# Mutations at the interface of a minibinder and a MoaD family protein

The target is a MoaD family protein from Methanosarcinaceae, or possibly one domain of it: MANVKVKLFANLREIAQTSSLSLTGDSVKEVLLSLTEQYPALKELVFEAGTDAKLCGYINVFLNGNNIKHMEGLETVLSDDDELGIFPPVSGG

The starting design is a helical minibinder of 94 residues: SIIARIIRAILKAAKNGESKAALKIMKRLLDHVELSRNQLDSLLLIAQVILDQEKDKEILKTLEEFIKEYKERTGDEFAELVINRIEEKLKELQ

Folding the sequences together gives this model.
């Protein structure tokens, strides 16, 4: 399993009360599941309701600066020292 | 808030491929408006949306200048990953 850094932006950072953490997993999905298990308040912001198979359509996840929608999405394989950046939708003030 | 509405409009412009217009407004906001941390995060997201779609070298160079200024002002090391991606894309377009 890979050890990856996860950066949380905007209100995700506020909800988790941290801007980054280290998690392990073999795929983006596994790491995001670990994230939402540790921070349940993030679950409905990250995954569509009633499933762990689909990201909310307005969440952007970047692996080392590349949007995973141009890779294998949730099934994208991770390597040690990879960095995920998670951006919620643009919100008002 | 007026700034939040502007940022949402910039995102829409970026998604529609209007990268040059979006970058102009983003730079004006960065230079002239005291943005919250969340608003700064939104500009970083929009920059990545532009990078995702953009193939014009001059627009990519402008984007890189914006992100370098962004990193200098915010200290956000995630911006360095974005700079690296822009440089890789510029090399691919040669």
């Amino acid at each position: 399993m890979a050890n990856v850094k996860v950066k949380l932006f905007a209100n995700l950072r506020e909800i988790a009360q941290t801007s980054s953490l280290s998690l392990t997993g073999d795929s983006v999905k596994e790491v995001l599941l670990s994230l939402t298990e540790q921070y349940p308040a993030l679950k409905e912001l990250v995954f569509e309701a009633g499933t762990d198979a689909k990201l909310c359509g307005y969440i952007n996840v970047f692996l080392n600066g590349n949007n995973i929608k141009h890779m294998e999405g949730l099934e994208t394989v991770l390597s040690d020292d990879d960095e995920l950046g998670i951006f919620p939708p643009v919100s008002g003030g | 808030s007026i700034i939040a509405r502007i940022i949402r409009a910039i995102l829409k412009a970026a998604k529609n491929g209007e990268s040059k217009a979006a970058l102009k407004i983003m730079k004006r906001l960065l230079d002239h408006v005291e943005l919250s941390r969340n608003q700064l995060d939104s500009l970083l997201l929009i920059a990545q949306v532009i990078l995702d779609q953009e193939k014009d070298k001059e627009i990519l160079k402008t984007l890189e200048e914006f992100i370098k200024e962004y990193k200098e002002r915010t200290g956000d090391e995630f911006a360095e990953l974005v700079i690296n991606r822009i440089e890789e894309k510029l090399k691919e377009l040669q």

The site centres on the target's strand residues F9, F62 and F87. The binder covers them with L44, L45 and Q48 from helix 3 and F78 from helix 5, while helix 1 meets the target's tail at V90 and G92. Around this aromatic patch, binder D41, D52 and D76 form salt bridges with target R13, K69 and K7, respectively.

Each step mutates the parent, the best design so far. All structures and changes in binding are computed, and none is confirmed by measurement.

## Step 1: D76M and R85S

Together, D76M and R85S decrease the binder's predicted affinity. In a binder loop, M76 trades the salt bridge with target K7 for packing against target F9. On helix 5, S85 still hydrogen-bonds to target N66 but lacks the arginine's packing against target G65 and N66. Either loss could be responsible, and both mutations are discarded.

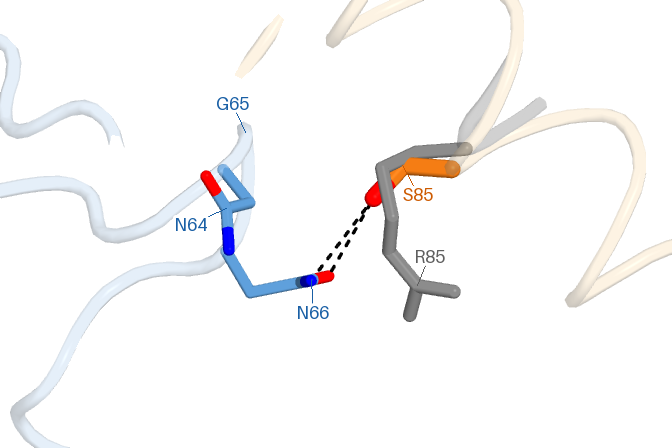
R85S beside target N64, G65 and N66, with the old side chain gray, the new one orange and target residues blue. Each close-up shows one of several predicted models, with close polar atoms joined by dashes; the text follows the consensus of the predictions, so the two can differ.

## Step 2: Q48L

According to the prediction, Q48L binds about as well as the parent, which is retained. Leucine lies against target F62 and F87 as glutamine does, suggesting that this helix 3 position does not need an amide.

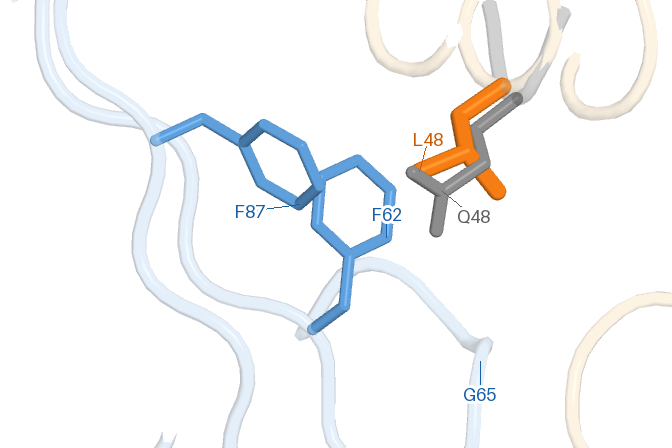
Q48L with target F62, G65 and F87.

## Step 3: S42H and L81H

With S42H and L81H, predicted affinity rises, and this variant becomes the parent. On helix 3, H42 keeps the serine's contact with target V90. On helix 5, H81 preserves packing against target N64 and E83 and adds a hydrogen bond to the latter. A polar ring plausibly suits these neighbours better than leucine, although neither mutation is tested alone. The gain comes despite the loss of the salt bridge between binder D52 and target K69.

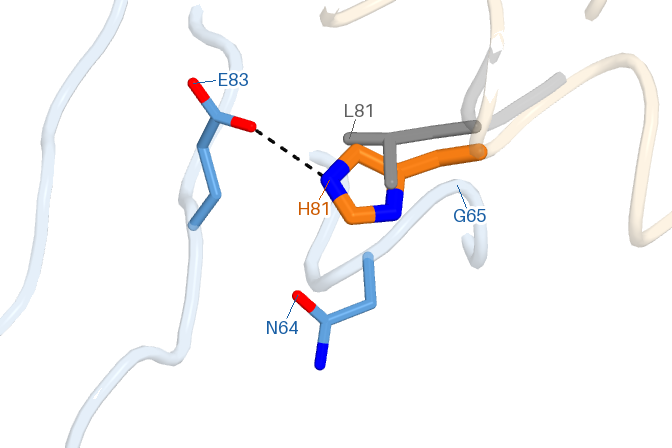
L81H with target N64, G65 and E83.

## Step 4: E92K

The E92K mutation leaves predicted affinity essentially unaltered and is not kept. Neither side chain at this helix 5 position makes a lasting contact with the target, which may explain why charge reversal is tolerated.

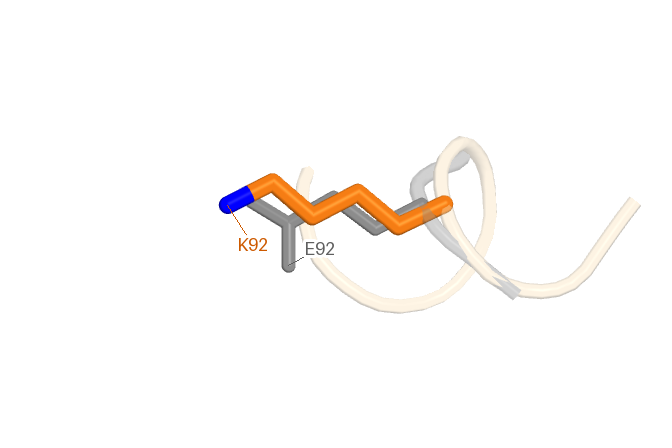
E92K, with no target residue near enough to draw.

## Step 5: Q48L

On the current parent, Q48L is again predicted to make little difference. Target F62 and F87 remain its partners, so the more hydrophobic side chain appears to find nothing new to cover. Glutamine stays.

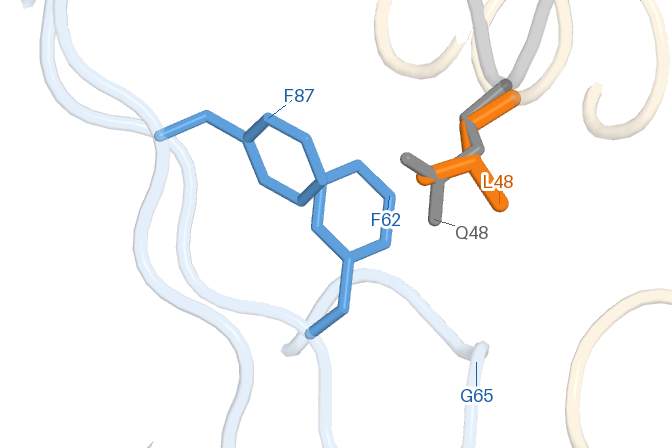
Q48L beside target F62, G65 and F87.

## Step 6: H42W and H81T

For the H42W and H81T variant, modelled affinity falls, so both histidines remain. Tryptophan extends from target V90 to A10 and S91, while helix 1 meets that valine through binder I7 and R8 instead of L11. The shorter T81 keeps the hydrogen bond to target E83 but no longer packs against it. The cost may lie in excess bulk at 42, reduced packing at 81, or both.

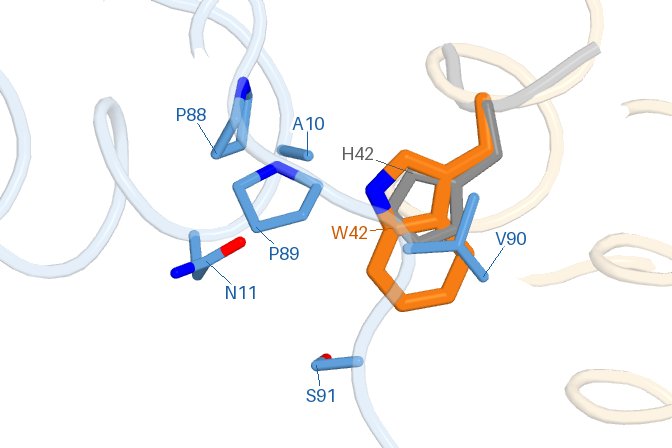
H42W among target A10, N11 and P88 to S91.

## Step 7: Y70K

Y70K does not appreciably change the computed affinity and is set aside. The helix 4 tyrosine only grazes target F9, and lysine makes no stable contact, so there seems to be little to lose here.

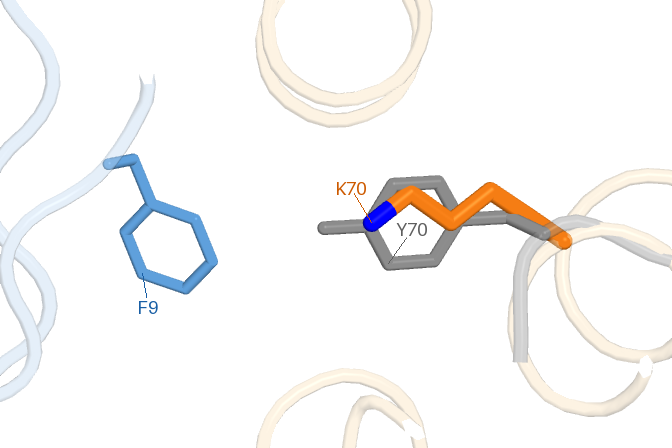
Y70K near target F9.

## Step 8: E77S

The E77S variant is predicted to bind better than the parent and replaces it. Glutamate at this helix 5 position has no persistent target partner, while serine just reaches target K7. Elsewhere, binder L44 gains contact with target F9, and binder F78 with target F62. The serine's own contact explains little, so the benefit may come from closer seating on the aromatic patch.

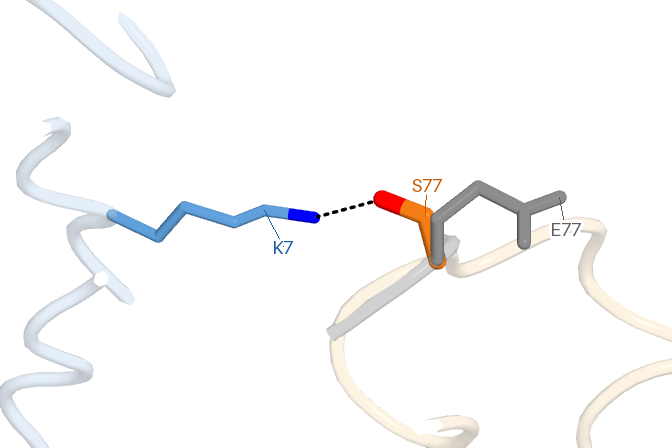
E77S near target K7.

## Step 9: N38Y and R85Q

With N38Y and R85Q, expected affinity drops, and the parent stands. On helix 3, Y38 rests against target A10 and N11 but gives up the asparagine's hydrogen bonds to target R13 and E14. Binder Q85 retains contact with target G65 and loses target N66. Polar contacts disappear at both positions, and their effects cannot be separated.

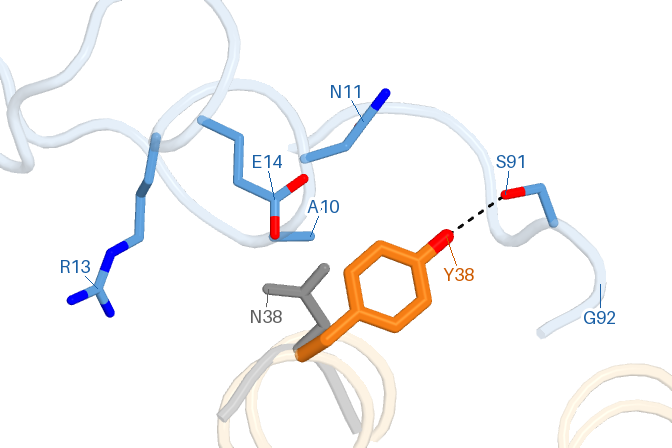
N38Y with target A10, N11, R13 and E14.

## Step 10: F78H

F78H lowers the binder's predicted affinity and is rejected. Phenylalanine spans target F9, F62, E83, G85 and F87, whereas histidine packs only against F9 and F87. It also hydrogen-bonds to target E83, but binder H81 loses its own bond to that residue. This largely nonpolar surface appears to prefer the larger, hydrophobic ring.

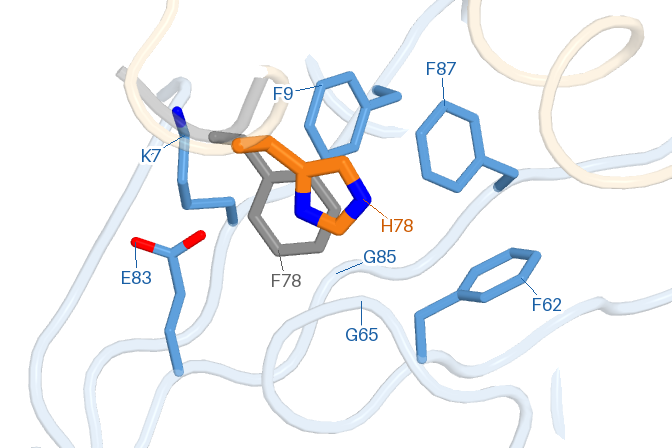
F78H among target F9, F62, E83, G85 and F87.

## Step 11: Q48M

In the prediction, Q48M binds much like the parent, so it is not adopted. Flexible, nonpolar methionine meets the same target rings as glutamine, F62 and F87, and reaches no additional partner.

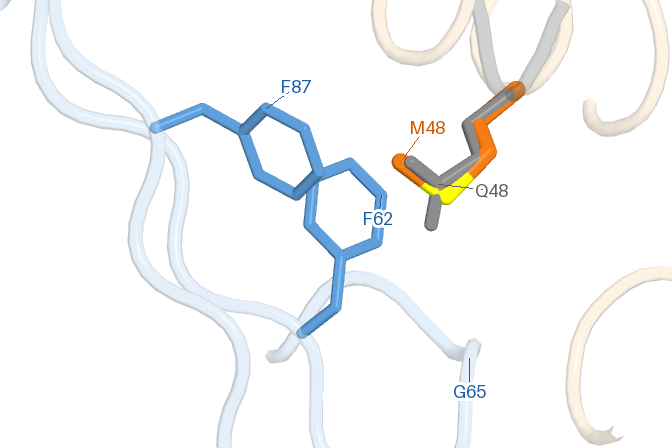
Q48M with target F62, G65 and F87.

## Step 12: R8L and D41A

For R8L with D41A, predicted affinity falls sharply, and neither is kept. On helix 1, L8 packs against target V90 and G92, which arginine only brushes. On helix 3, A41 still touches target F9 and A10 but can form neither the salt bridge to target R13 nor the hydrogen bond to the target's A10 backbone. Removing the carboxylate is the likelier cause, though R8L may contribute.

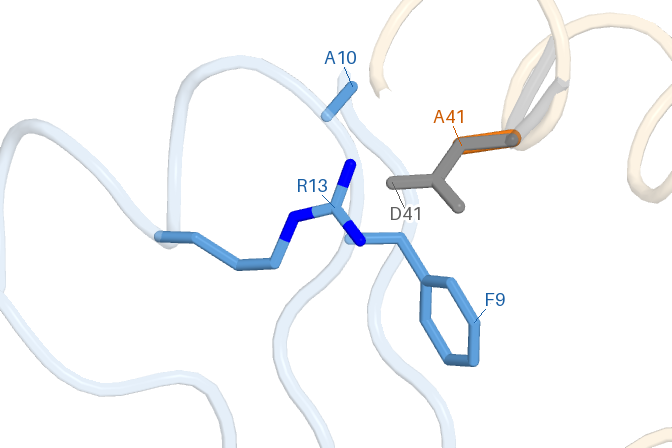
D41A with target F9, A10 and R13.

## Step 13: D76E

The D76E mutation increases predicted affinity and is carried forward. Glutamate maintains the loop's salt bridge to target K7 and, being one methylene longer, also lies against target F9. Methionine in step 1 offers that packing without the charge, so the advantage probably comes from having both.

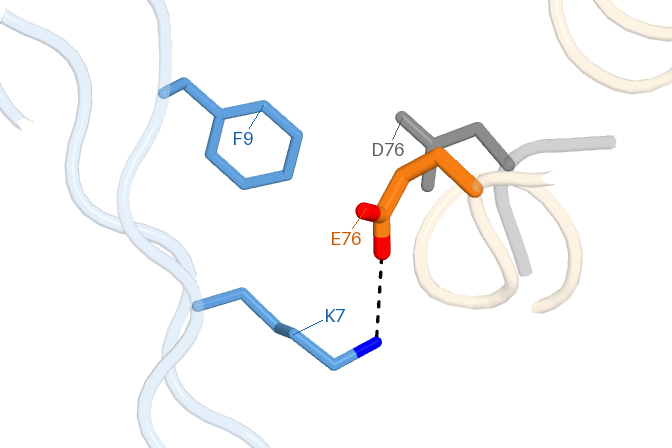
D76E with target K7 and F9.

## Step 14: A4H and N38I

The variant carrying A4H and N38I is modelled to bind about as well as the parent, which stays. On helix 1, H4 reaches beyond target G92 to V90 and S91, hydrogen-bonding to that serine's backbone. Binder I38 gains contact with target N11 but forfeits the hydrogen bonds to target R13 and E14, and binder D41 loses its salt bridge. Gains at the tail may offset these losses, or the lost contacts may matter only modestly.

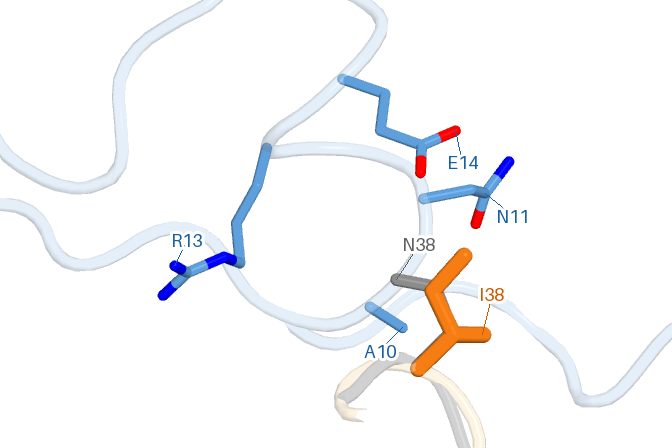
N38I with target A10, N11, R13 and E14.

## Step 15: D41N and S77L

With D41N and S77L, computed affinity drops far below that of the parent, and both are discarded. Binder N41 preserves the packing and the bond to the target's A10 backbone, but meets target R13 with a hydrogen bond in place of a salt bridge. Leucine removes the hydrogen bond that binder S77 makes to target K7 in this parent. The lost charge and the lost hydroxyl may both matter.

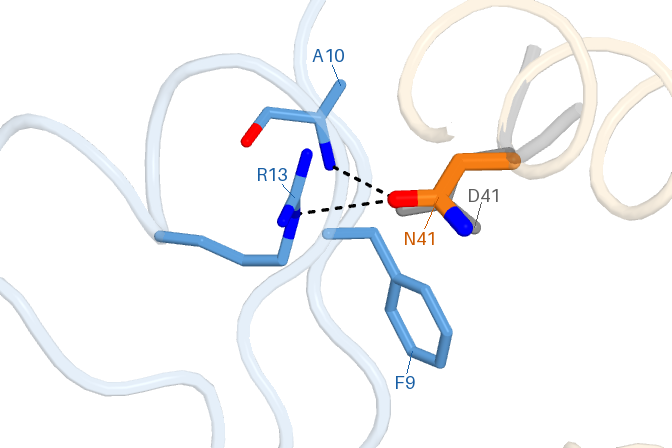
D41N with target F9, A10 and R13.

## Step 16: Q48M

Introduced into the parent that now carries E76, Q48M again has no clear effect on predicted affinity. Both side chains cover target F62 and F87, consistent with a tolerant position, and glutamine is retained.

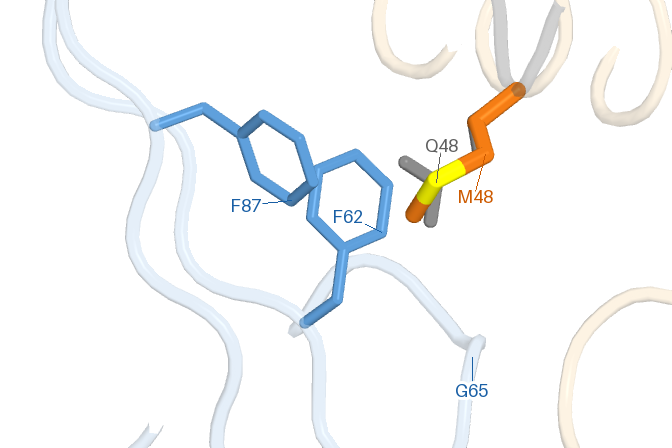
Q48M beside target F62, G65 and F87.

## Step 17: H81N

H81N is expected to bind much as the parent does and is not adopted. Asparagine stops packing against target E83 but keeps the hydrogen bond to it and the contact with target N64, which may be sufficient. Threonine makes the same contacts in step 6, hinting that tryptophan is the greater liability there.

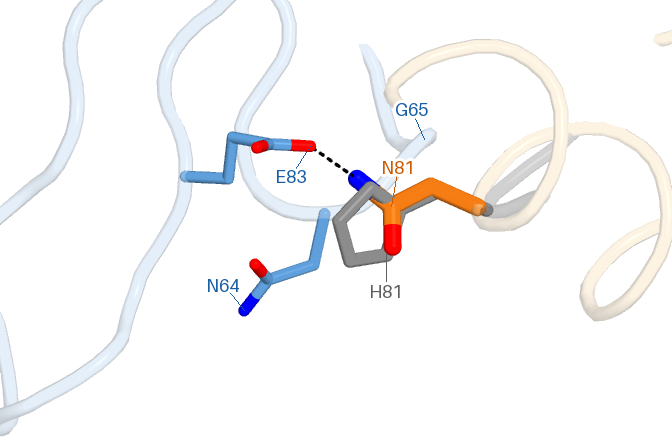
H81N with target N64, G65 and E83.

## Step 18: D52N and E76D

For D52N with E76D, predicted affinity falls steeply, and the parent is kept. On helix 3, N52 preserves the hydrogen bond to target H70, while binder D76 still pairs with target K7 and touches target F9. These contacts do not explain the drop. Reversing step 13 probably contributes, and neutralising position 52 may weaken attraction to target K69 nearby.

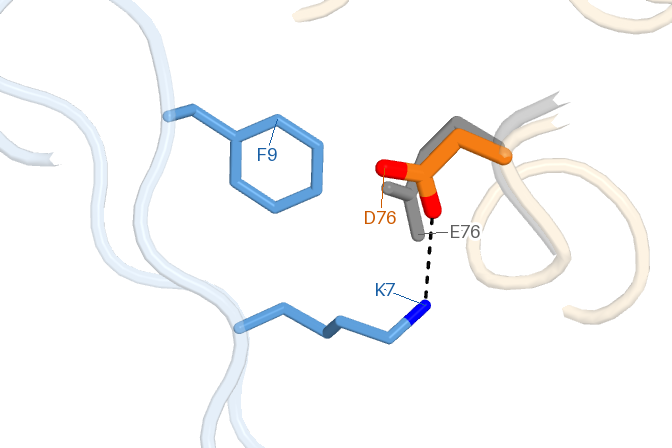
E76D with target K7 and F9.

## The final design and what the target favours

The best design is the product of step 13. It carries S42H, D76E, E77S and L81H, has a confidently modelled interface, and is predicted to bind far better than the start.

Its sequence is: SIIARIIRAILKAAKNGESKAALKIMKRLLDHVELSRNQLDHLLLIAQVILDQEKDKEILKTLEEFIKEYKERTGESFAEHVINRIEEKLKELQ

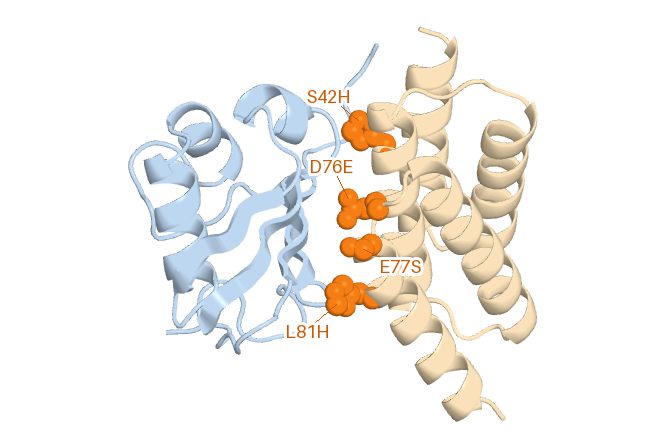
The final complex, with the target pale blue, the binder pale orange and side chains that differ from the start as orange spheres.

The predictions favour a hydrophobic centre over target F9, F62 and F87, with phenylalanine at binder position 78. Binder L44 and L45 share this surface but are never varied, while position 48 accepts glutamine, leucine or methionine.

Around that centre, they favour acidic and polar side chains. Single mutations support glutamate at 76 and serine at 77, both facing target K7. Paired mutations suggest, less directly, aspartate at 41 opposite target R13, aspartate at 52 near target H70, and arginine at 85 along target G65 and N66. Histidine or asparagine at 81 supplies a hydrogen bond to target E83, and histidine at 42 fits against target V90.

The predictions argue against histidine at 78 and, more tentatively, against bulky aromatics at 38 and 42. Removing the binder's interfacial acids calls for the most caution: each of the largest predicted losses neutralises D41 or D52, although always alongside a second mutation.